Mutating a minibinder against a bacterial RNA 2',3'-cyclic phosphodiesterase

The target was an RNA 2',3'-cyclic phosphodiesterase from an unclassified member of the Bacteroidota, possibly just one domain of it. The site was the face of a helix near its N-terminus, along with a helix and loop near its C-terminus. Nothing was measured in the lab; structures and outcomes alike came from computational prediction.

Target sequence: MRKIFLAIRIPIDPLSEVMIKELHRNFNFMDVRWIEPKYLHMTLKFFGPTNEKRIHKISESLQELFNDQKSIELTISKLAMFGSRGAPKVLWLGINEESQMKDFAKSIQENLDKIGLYADRQNFVPHISLGRIIKTNSSSFFQKQMKKYKIIELSSLMINEIVLLESIITNKGVDYKLISSFKLG

Starting 90-residue binder: SKEPYRPMTPEIRKKIRNIVDDVLYFYEKRARKQGAGLKPLAELNEAEQQALAEEATVAYVRLYPGDNADPDEVRAFAARLIAARVEKQR

Folding the sequences together gives this model.
Amino acid sequence: MRKIFLAIRIPIDPLSEVMIKELHRNFNFMDVRWIEPKYLHMTLKFFGPTNEKRIHKISESLQELFNDQKSIELTISKLAMFGSRGAPKVLWLGINEESQMKDFAKSIQENLDKIGLYADRQNFVPHISLGRIIKTNSSSFFQKQMKKYKIIELSSLMINEIVLLESIITNKGVDYKLISSFKLG
Amino acid sequence: SKEPYRPMTPEIRKKIRNIVDDVLYFYEKRARKQGAGLKPLAELNEAEQQALAEEATVAYVRLYPGDNADPDEVRAFAARLIAARVEKQR
């Protein structure tokens, strides 16, 4: 059983590296398990532990779905968090194209229904996780920093590929192994 | 019409200094890689220094759009910081 998920990889250029480092600096008063910039992604679907026959079936189904899919434009535009005000858990980057991405995720799920991979309807929030918050160390300063970065303008991205990844725990943390690549456009 | 640009306050200058430091950190990191073809920071001419100042300016404007600082003033300040760093390494 391999833990797999479908995602858009977020490319890292020199400007993005500078901006991410600045965000890390402004949150370094907290204990955060940061995702390495080369692993930044937007998850479209979690499958969890999946056997090899099922992985193959998923890959074939998605290849058929994505053959006609145009490239996707994303605009990263905000810093946000999941969790509660008293117990924040995840820092993440948001996009302008939320409703379009929700519709895209819905179409992916509808295609997976055809091969028996039904799922309950869930609120899908398009997001790019930056790190898991272990401890804020100061709730008031955390709220001040979140307010400071509520609106940012990372560049627009043209997404030409969707990937099926395996999540692997290593001695250096979590690693992502490519299973399948689906070219868009 | 737009609102007038805000002056370069100490808080804005600190943000620009931090971003310039990050731009230079990543430049030097790339320059240390074998086969990168990038010259050491001490060897950069004025045009190459201005290119780094432009990177810092773009990063600042995108991270802090609400500051409404004049990009020309940001670029000039970033360029001065970079020039000082280049001279110190010579």
């Amino acid at each position: 059983m391999r833990k797999i998920f479908l995602a858009i990889r977020i490319p890292i250029d020199p400007l993005s590296e500078v901006m991410i480092k600045e965000l890390h600096r402004n949150f370094n008063f907290m204990d955060v398990r940061w995702i390495e910039p080369k692993y930044l992604h937007m998850t479209l679907k979690f499958f969890g532990p999946t056997n090899e026959k099922r992985i193959h079936k998923i890959s074939e189904s998605l290849q058929e779905l994505f053959n006609d899919q145009k490239s996707i434009e994303l605009t990263i535009s905000k810093l946000a968090m999941f969790g509660s005000r008293g117990a924040p858990k995840v820092l993440w980057l948001g996009i302008n194209e939320e409703s379009q991405m929700k519709d895209f995720a819905k179409s992916i799920q509808e295609n997976l229904d055809k091969i028996g991979l039904y799922a309950d309807r869930q609120n899908f929030v398009p997001h790019i996780s930056l790190g898991r918050i272990i401890k804020t160390n100061s709730s008031s300063f955390f709220q001040k920093q979140m307010k400071k970065y509520k609106i940012i303008e990372l560049s627009s991205l043209m997404i030409n590929e969707i990937v099926l990844l395996e999540s692997i725990i290593t001695n250096k943390g979590v690693d992502y192994k490519l299973i399948s690549s689906f070219k868009l456009g | 019409s737009k609102e007038p640009y805000r002056p370069m306050t100490p808080e804005i200058r600190k943000k620009i200094r931090n971003i310039v430091d990050d731009v230079l950190y990543f430049y030097e990191k790339r320059a240390r890689k074998q086969g990168a073809g990038l010259k050491p920071l001490a060897e950069l001419n004025e045009a190459e220094q201005q290119a780094l100042a432009e990177e810092a300016t773009v990063a600042y404007v995108r991270l802090y759009p609400g500051d409404n600082a004049d990009p020309d003033e940001v670029r000039a300040f970033a360029a001065r910081l970079i020039a000082a760093r280049v001279e110190k390494q010579r």

The binder began with its first helix lying against target residues from Glu17 to Arg25. Its second helix and the following loop reached target Leu15, Met19 and the C-terminal stretch. Each mutant was compared with its parent, the best design up to that point.

Ala59Ile was evaluated for its effect on binding, and the prediction was unfavorable. Binder Ala59, in the second helix, had only grazed target Leu15, Val18 and Met19. Isoleucine packed against them, while binder Arg62 lost contact with target Leu15. Extra hydrophobic contact usually helps, so the branched side chain may have been too bulky for this space. The starting design remained the parent.

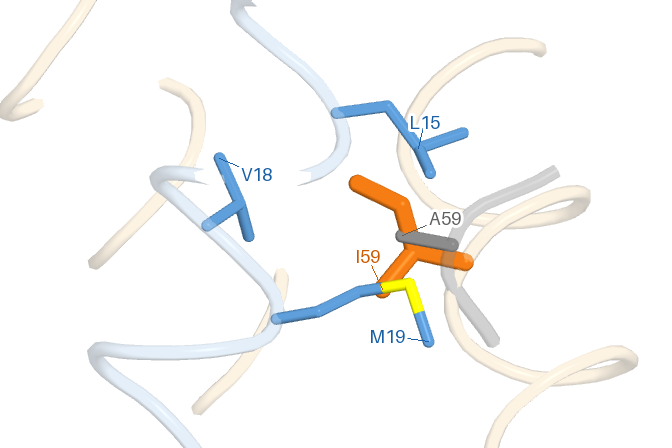
Ala59Ile beside target Leu15, Val18 and Met19, with the old side chain in gray, the new one in orange and target residues in blue. Here and below, any dashes link polar atoms that lie close in one sampled model; some don't hold up in repeat predictions, and the text doesn't count them.

Asn18Lys was predicted to strongly disfavor complex formation. Binder Asn18, in the first helix, had rested against target Arg25, and with lysine there no reliable bound arrangement emerged. A positive charge next to that arginine could have been repulsive, though the extra length might also have mattered.

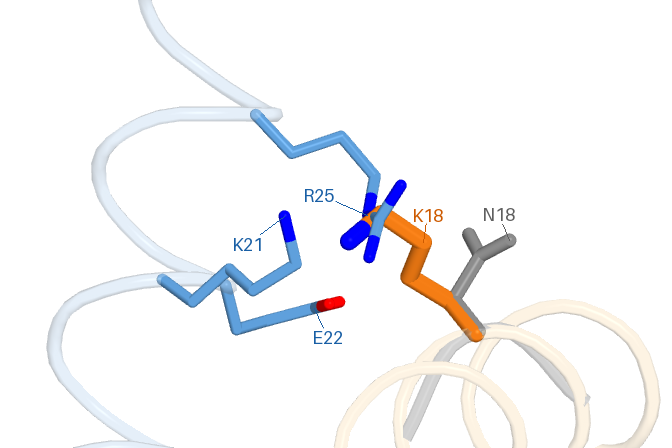
Asn18Lys laid onto the parent's pose, near target Lys21, Glu22 and Arg25.

Carrying Asn18Asp and Thr57Phe, the binder was expected to attach far less firmly. Aspartate might have seemed a natural partner for target Arg25, and binder Thr57 in the second helix had no consistent target contact, yet the mutant could not be placed with confidence. The acid may have been repelled by target Glu22, or the phenylalanine may have disturbed the binder's fold. The pair could not be separated.

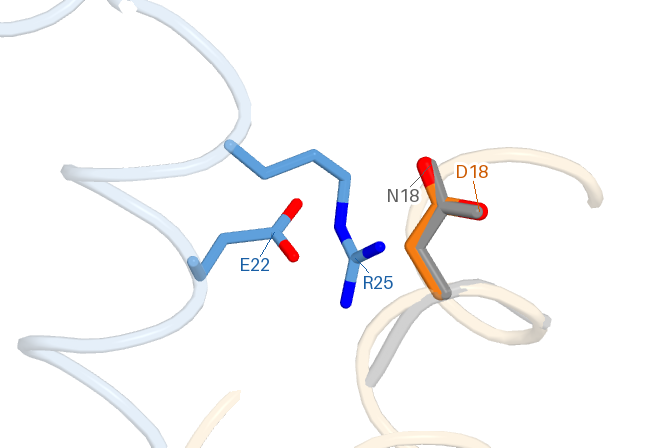
Asn18Asp laid onto the parent's pose, near target Glu22 and Arg25.

Once Phe26Tyr and Arg30Leu were made, the modelled grip was much looser than the parent's. In the first helix, binder Phe26 had lain across target Glu17, Val18 and Lys21, while binder Arg30 just brushed target Pro14. The mutant had no trustworthy pose, and either the added hydroxyl or the lost positive charge could have been responsible.

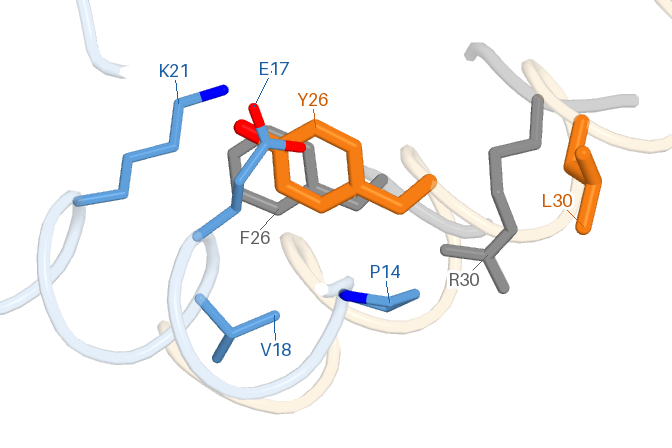
Phe26Tyr and Arg30Leu near target Pro14, Glu17, Val18 and Lys21.

The computed result for Phe26Glu was far weaker binding, with the docking left uncertain. This mutation removed the ring covering target Val18 and put an acid near target Glu17. Any attraction to target Lys21 apparently did not compensate, suggesting that the position needed a nonpolar surface.

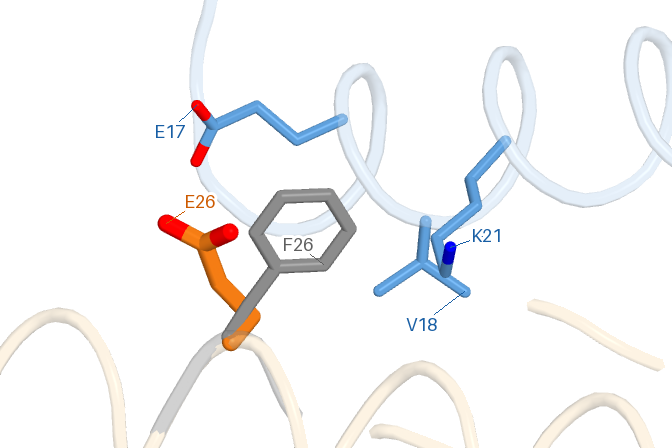
Phe26Glu laid onto the parent's pose, near target Glu17, Val18 and Lys21.

The Val58Ile mutant's affinity was estimated to be close to the parent's. Both side chains packed against target Leu15 from the second helix, so there seemed to be room for an extra carbon but no reward for it. Binder Arg62 again lost contact with target Leu15, which made that loss a poor explanation for the Ala59Ile result. Valine stayed.

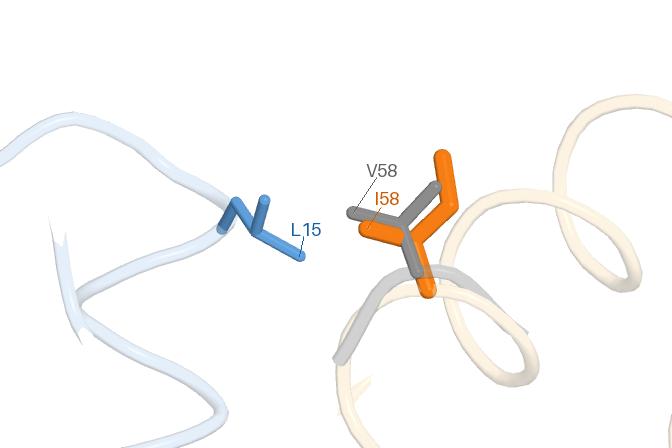
Val58Ile beside target Leu15.

For Thr57Leu with Arg62Glu, the predicted effect on binding was strongly unfavorable. Binder Arg62, late in the second helix, had contacted target Leu15, Met19, Glu153 and Ser155, and its backbone had hydrogen-bonded to that of Glu153. No dependable complex was found for the mutant. Placing an acid beside target Glu153 was a plausible cause, although the change at binder position 57, outside the interface, could have contributed.

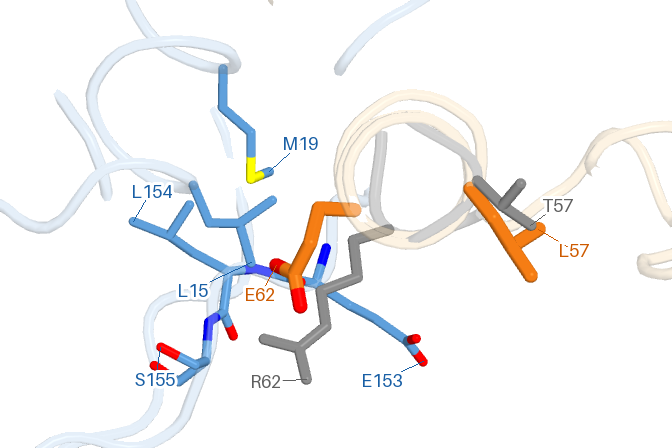
Thr57Leu and Arg62Glu laid onto the parent's pose, with target Leu15, Met19, Glu153, Leu154 and Ser155.

Glu28Gln likely favored complex formation, according to the prediction, and this mutant became the parent. Neither residue at this first-helix position touched the target consistently. Binder Arg62 even lost its contact with target Leu15, and binder Tyr64 its hydrogen bond to target Glu22. The contacts did not explain the gain; removing a negative charge may have acted indirectly.

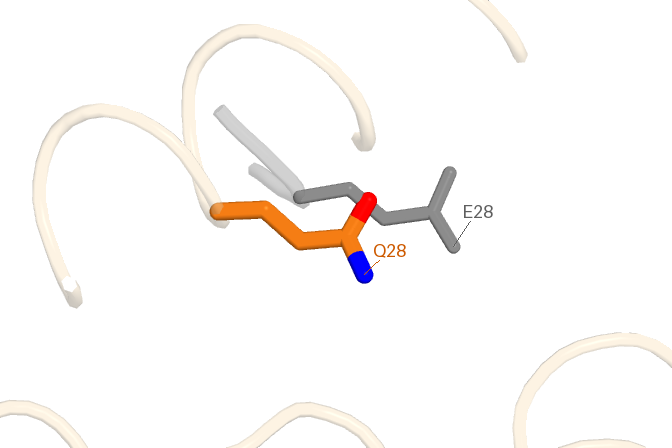
Glu28Gln, with no target residue close enough to be drawn.

With Glu55Gln added, the binder was expected to attach more firmly, and the mutation was carried forward. Old and new side chains alike only skimmed target Pro14, Leu15 and Val18 from the second helix. Elsewhere, binder Tyr25 settled against target Lys21, and binder Tyr64 regained its hydrogen bond to target Glu22. A neutral amide was probably easier than a charge to accommodate beside this hydrophobic patch.

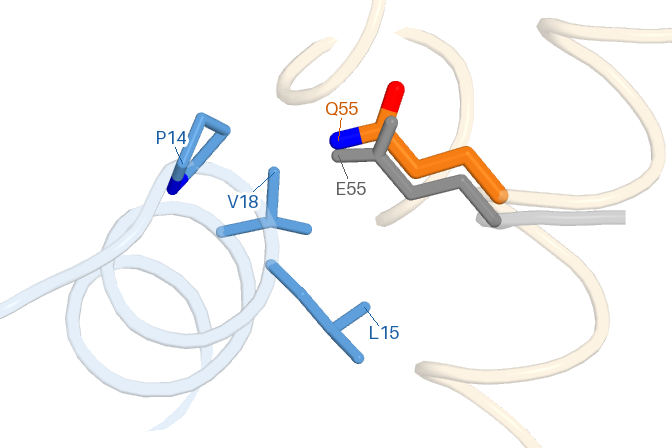
Glu55Gln near target Pro14, Leu15 and Val18.

After Arg62Met, the predicted grip was far looser than the parent's. Binder Arg62 had been packing against target Met19 and Glu153 while keeping its backbone hydrogen bond to the latter. Methionine is also long and flexible, but it gave no convincing pose. Hydrophobic reach alone seemed insufficient without a polar tip for the acidic target loop.

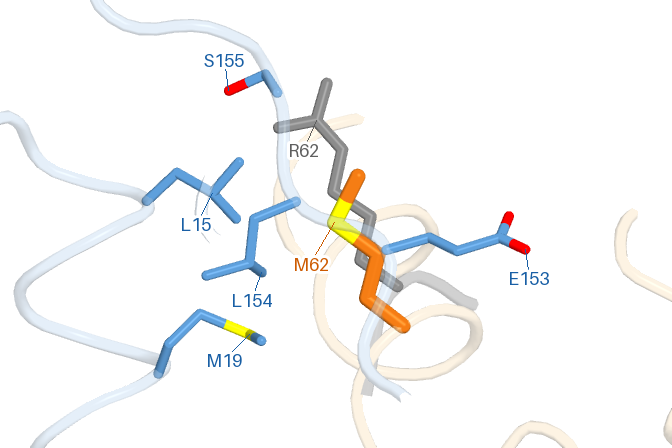
Arg62Met near target Leu15, Met19, Glu153, Leu154 and Ser155.

For Arg13Lys, computed binding was essentially unaltered. This first-helix position made no lasting target contact with either residue, and the swap preserved the charge, so little change was unsurprising. The parent kept its arginine.

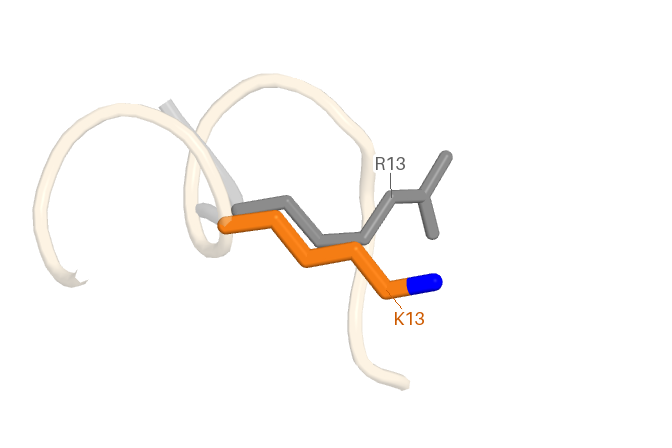
Arg13Lys, with no target residue near enough to be shown.

The affinity of the Asn18Glu and Asp22Ile double mutant was estimated to be far below the parent's, and its placement was unreliable. Binder Asn18 and Asp22 had both met target Arg25, the aspartate through a salt bridge. Binder Asp22 had also packed against target Lys21, despite sitting near the like charge of target Glu22. Isoleucine could not make that salt bridge, and the new glutamate apparently did not stand in for it, but neither mutation was tested alone.

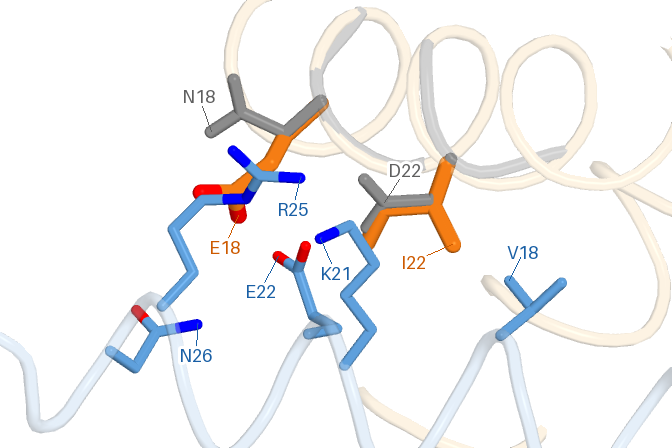
Asn18Glu and Asp22Ile laid onto the parent's pose, near target Val18, Lys21, Glu22, Arg25 and Asn26.

Lys15Arg with Leu63Ala was assessed next, and the predicted effect was strongly unfavorable, with no credible complex. Binder Lys15, in the first helix, had hardly reached target Glu22, whereas binder Leu63 in the second had nestled against target Met19, Glu22 and Leu23. Trimming that leucine probably left a hydrophobic gap, although this mutant alone could not assign the blame.

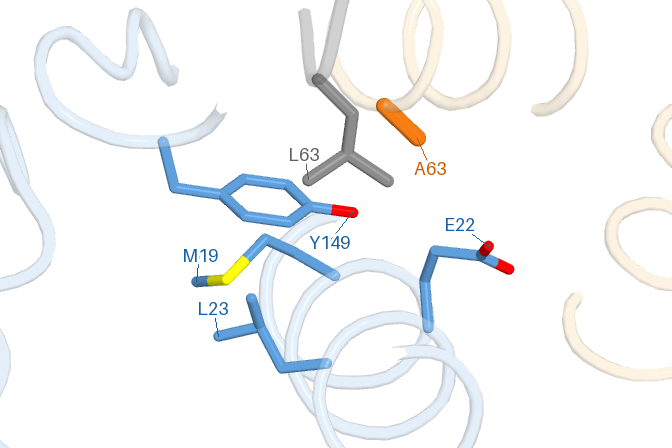
Leu63Ala near target Met19, Glu22, Leu23 and Tyr149.

Arg62Asn was predicted to disfavor complex formation, though it retained a bound pose. Asparagine kept the backbone pairing with target Glu153, added a side-chain hydrogen bond to that residue's backbone and touched target Leu154. Binder Pro65 gained contact with target Glu153, and binder Asp22 with target Val18. However, the shorter side chain no longer reached target Met19. Taken with the methionine and glutamate mutants, this suggested that arginine served best by combining length, hydrogen-bond donors and positive charge.

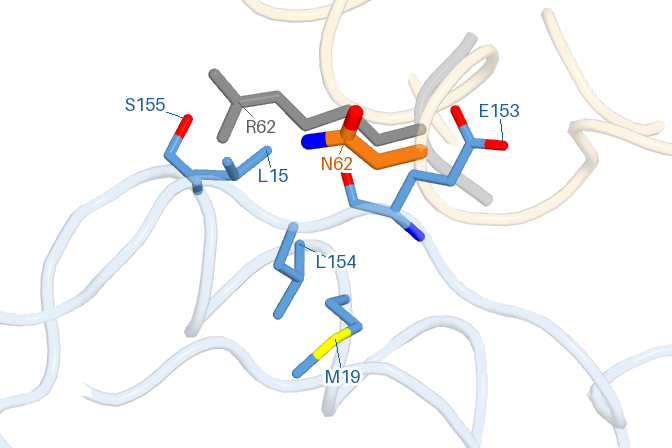
Arg62Asn near target Leu15, Met19, Glu153, Leu154 and Ser155.

Carrying Lys15Arg and Gln55Ile, the binder was expected to attach more firmly, and both mutations were kept. Binder Ile55 packed against target Leu15, which glutamine had only skimmed, while binder Arg15 sat near the like charge of target Lys148. Binder Arg30 gained a salt bridge to target Glu17, and binder Arg62 a side-chain hydrogen bond to the backbone of target Glu153. Binder Tyr25 left target Lys21, and binder Tyr64 left target Tyr149. The new hydrophobic packing was the likelier benefit, though it was not isolated. Since Lys15Arg was tolerated here, Leu63Ala also became the stronger suspect in the earlier pair.

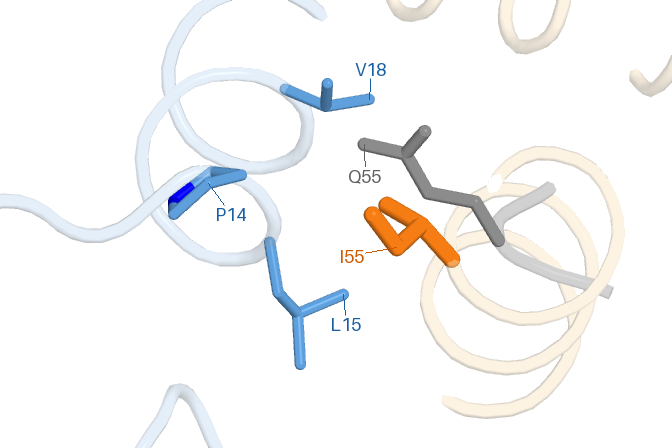
Gln55Ile near target Pro14, Leu15 and Val18.

That mutant was the best overall. It differed from the start by Lys15Arg, Glu28Gln and Glu55Ile (by way of glutamine), and it was predicted to bind far better, with a confidently modelled interface.

Final sequence: SKEPYRPMTPEIRKRIRNIVDDVLYFYQKRARKQGAGLKPLAELNEAEQQALAEIATVAYVRLYPGDNADPDEVRAFAARLIAARVEKQR

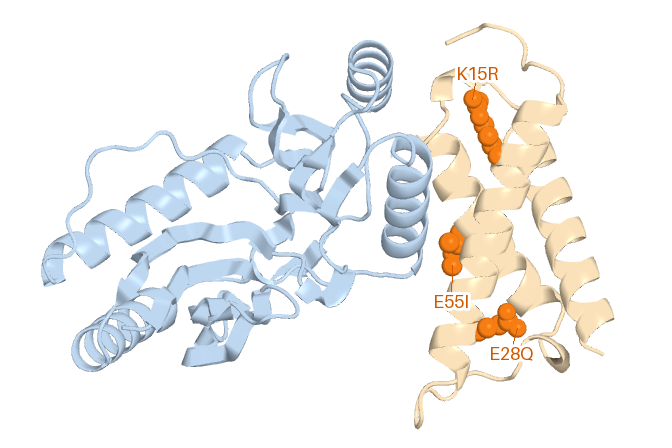
The final complex, with the target in pale blue, the binder in pale orange and side chains that differ from the start as orange spheres.

For this target, the predictions favored nonpolar cover over Leu15, Val18, Met19 and Leu23. The binder supplied it with Ile55, Val58 and Leu63 on one helix and Val23 and Phe26 on the other, while position 59 did better as a small alanine. Around that core they favored binder Arg62 reaching from target Met19 to the Glu153 loop, and binder Asn18 and Asp22 facing target Arg25. Binder Arg30 paired with target Glu17, and binder Tyr64 hydrogen-bonded to target Asn26, though neither was tested alone.

The predictions argued against acids at binder positions 26, 28 and 55, lysine at 18, added bulk at 59, and methionine or asparagine at 62. On the less certain evidence of paired mutations, they also discouraged acids at 18 and 62, removing the aspartate at 22 and shrinking the leucine at 63.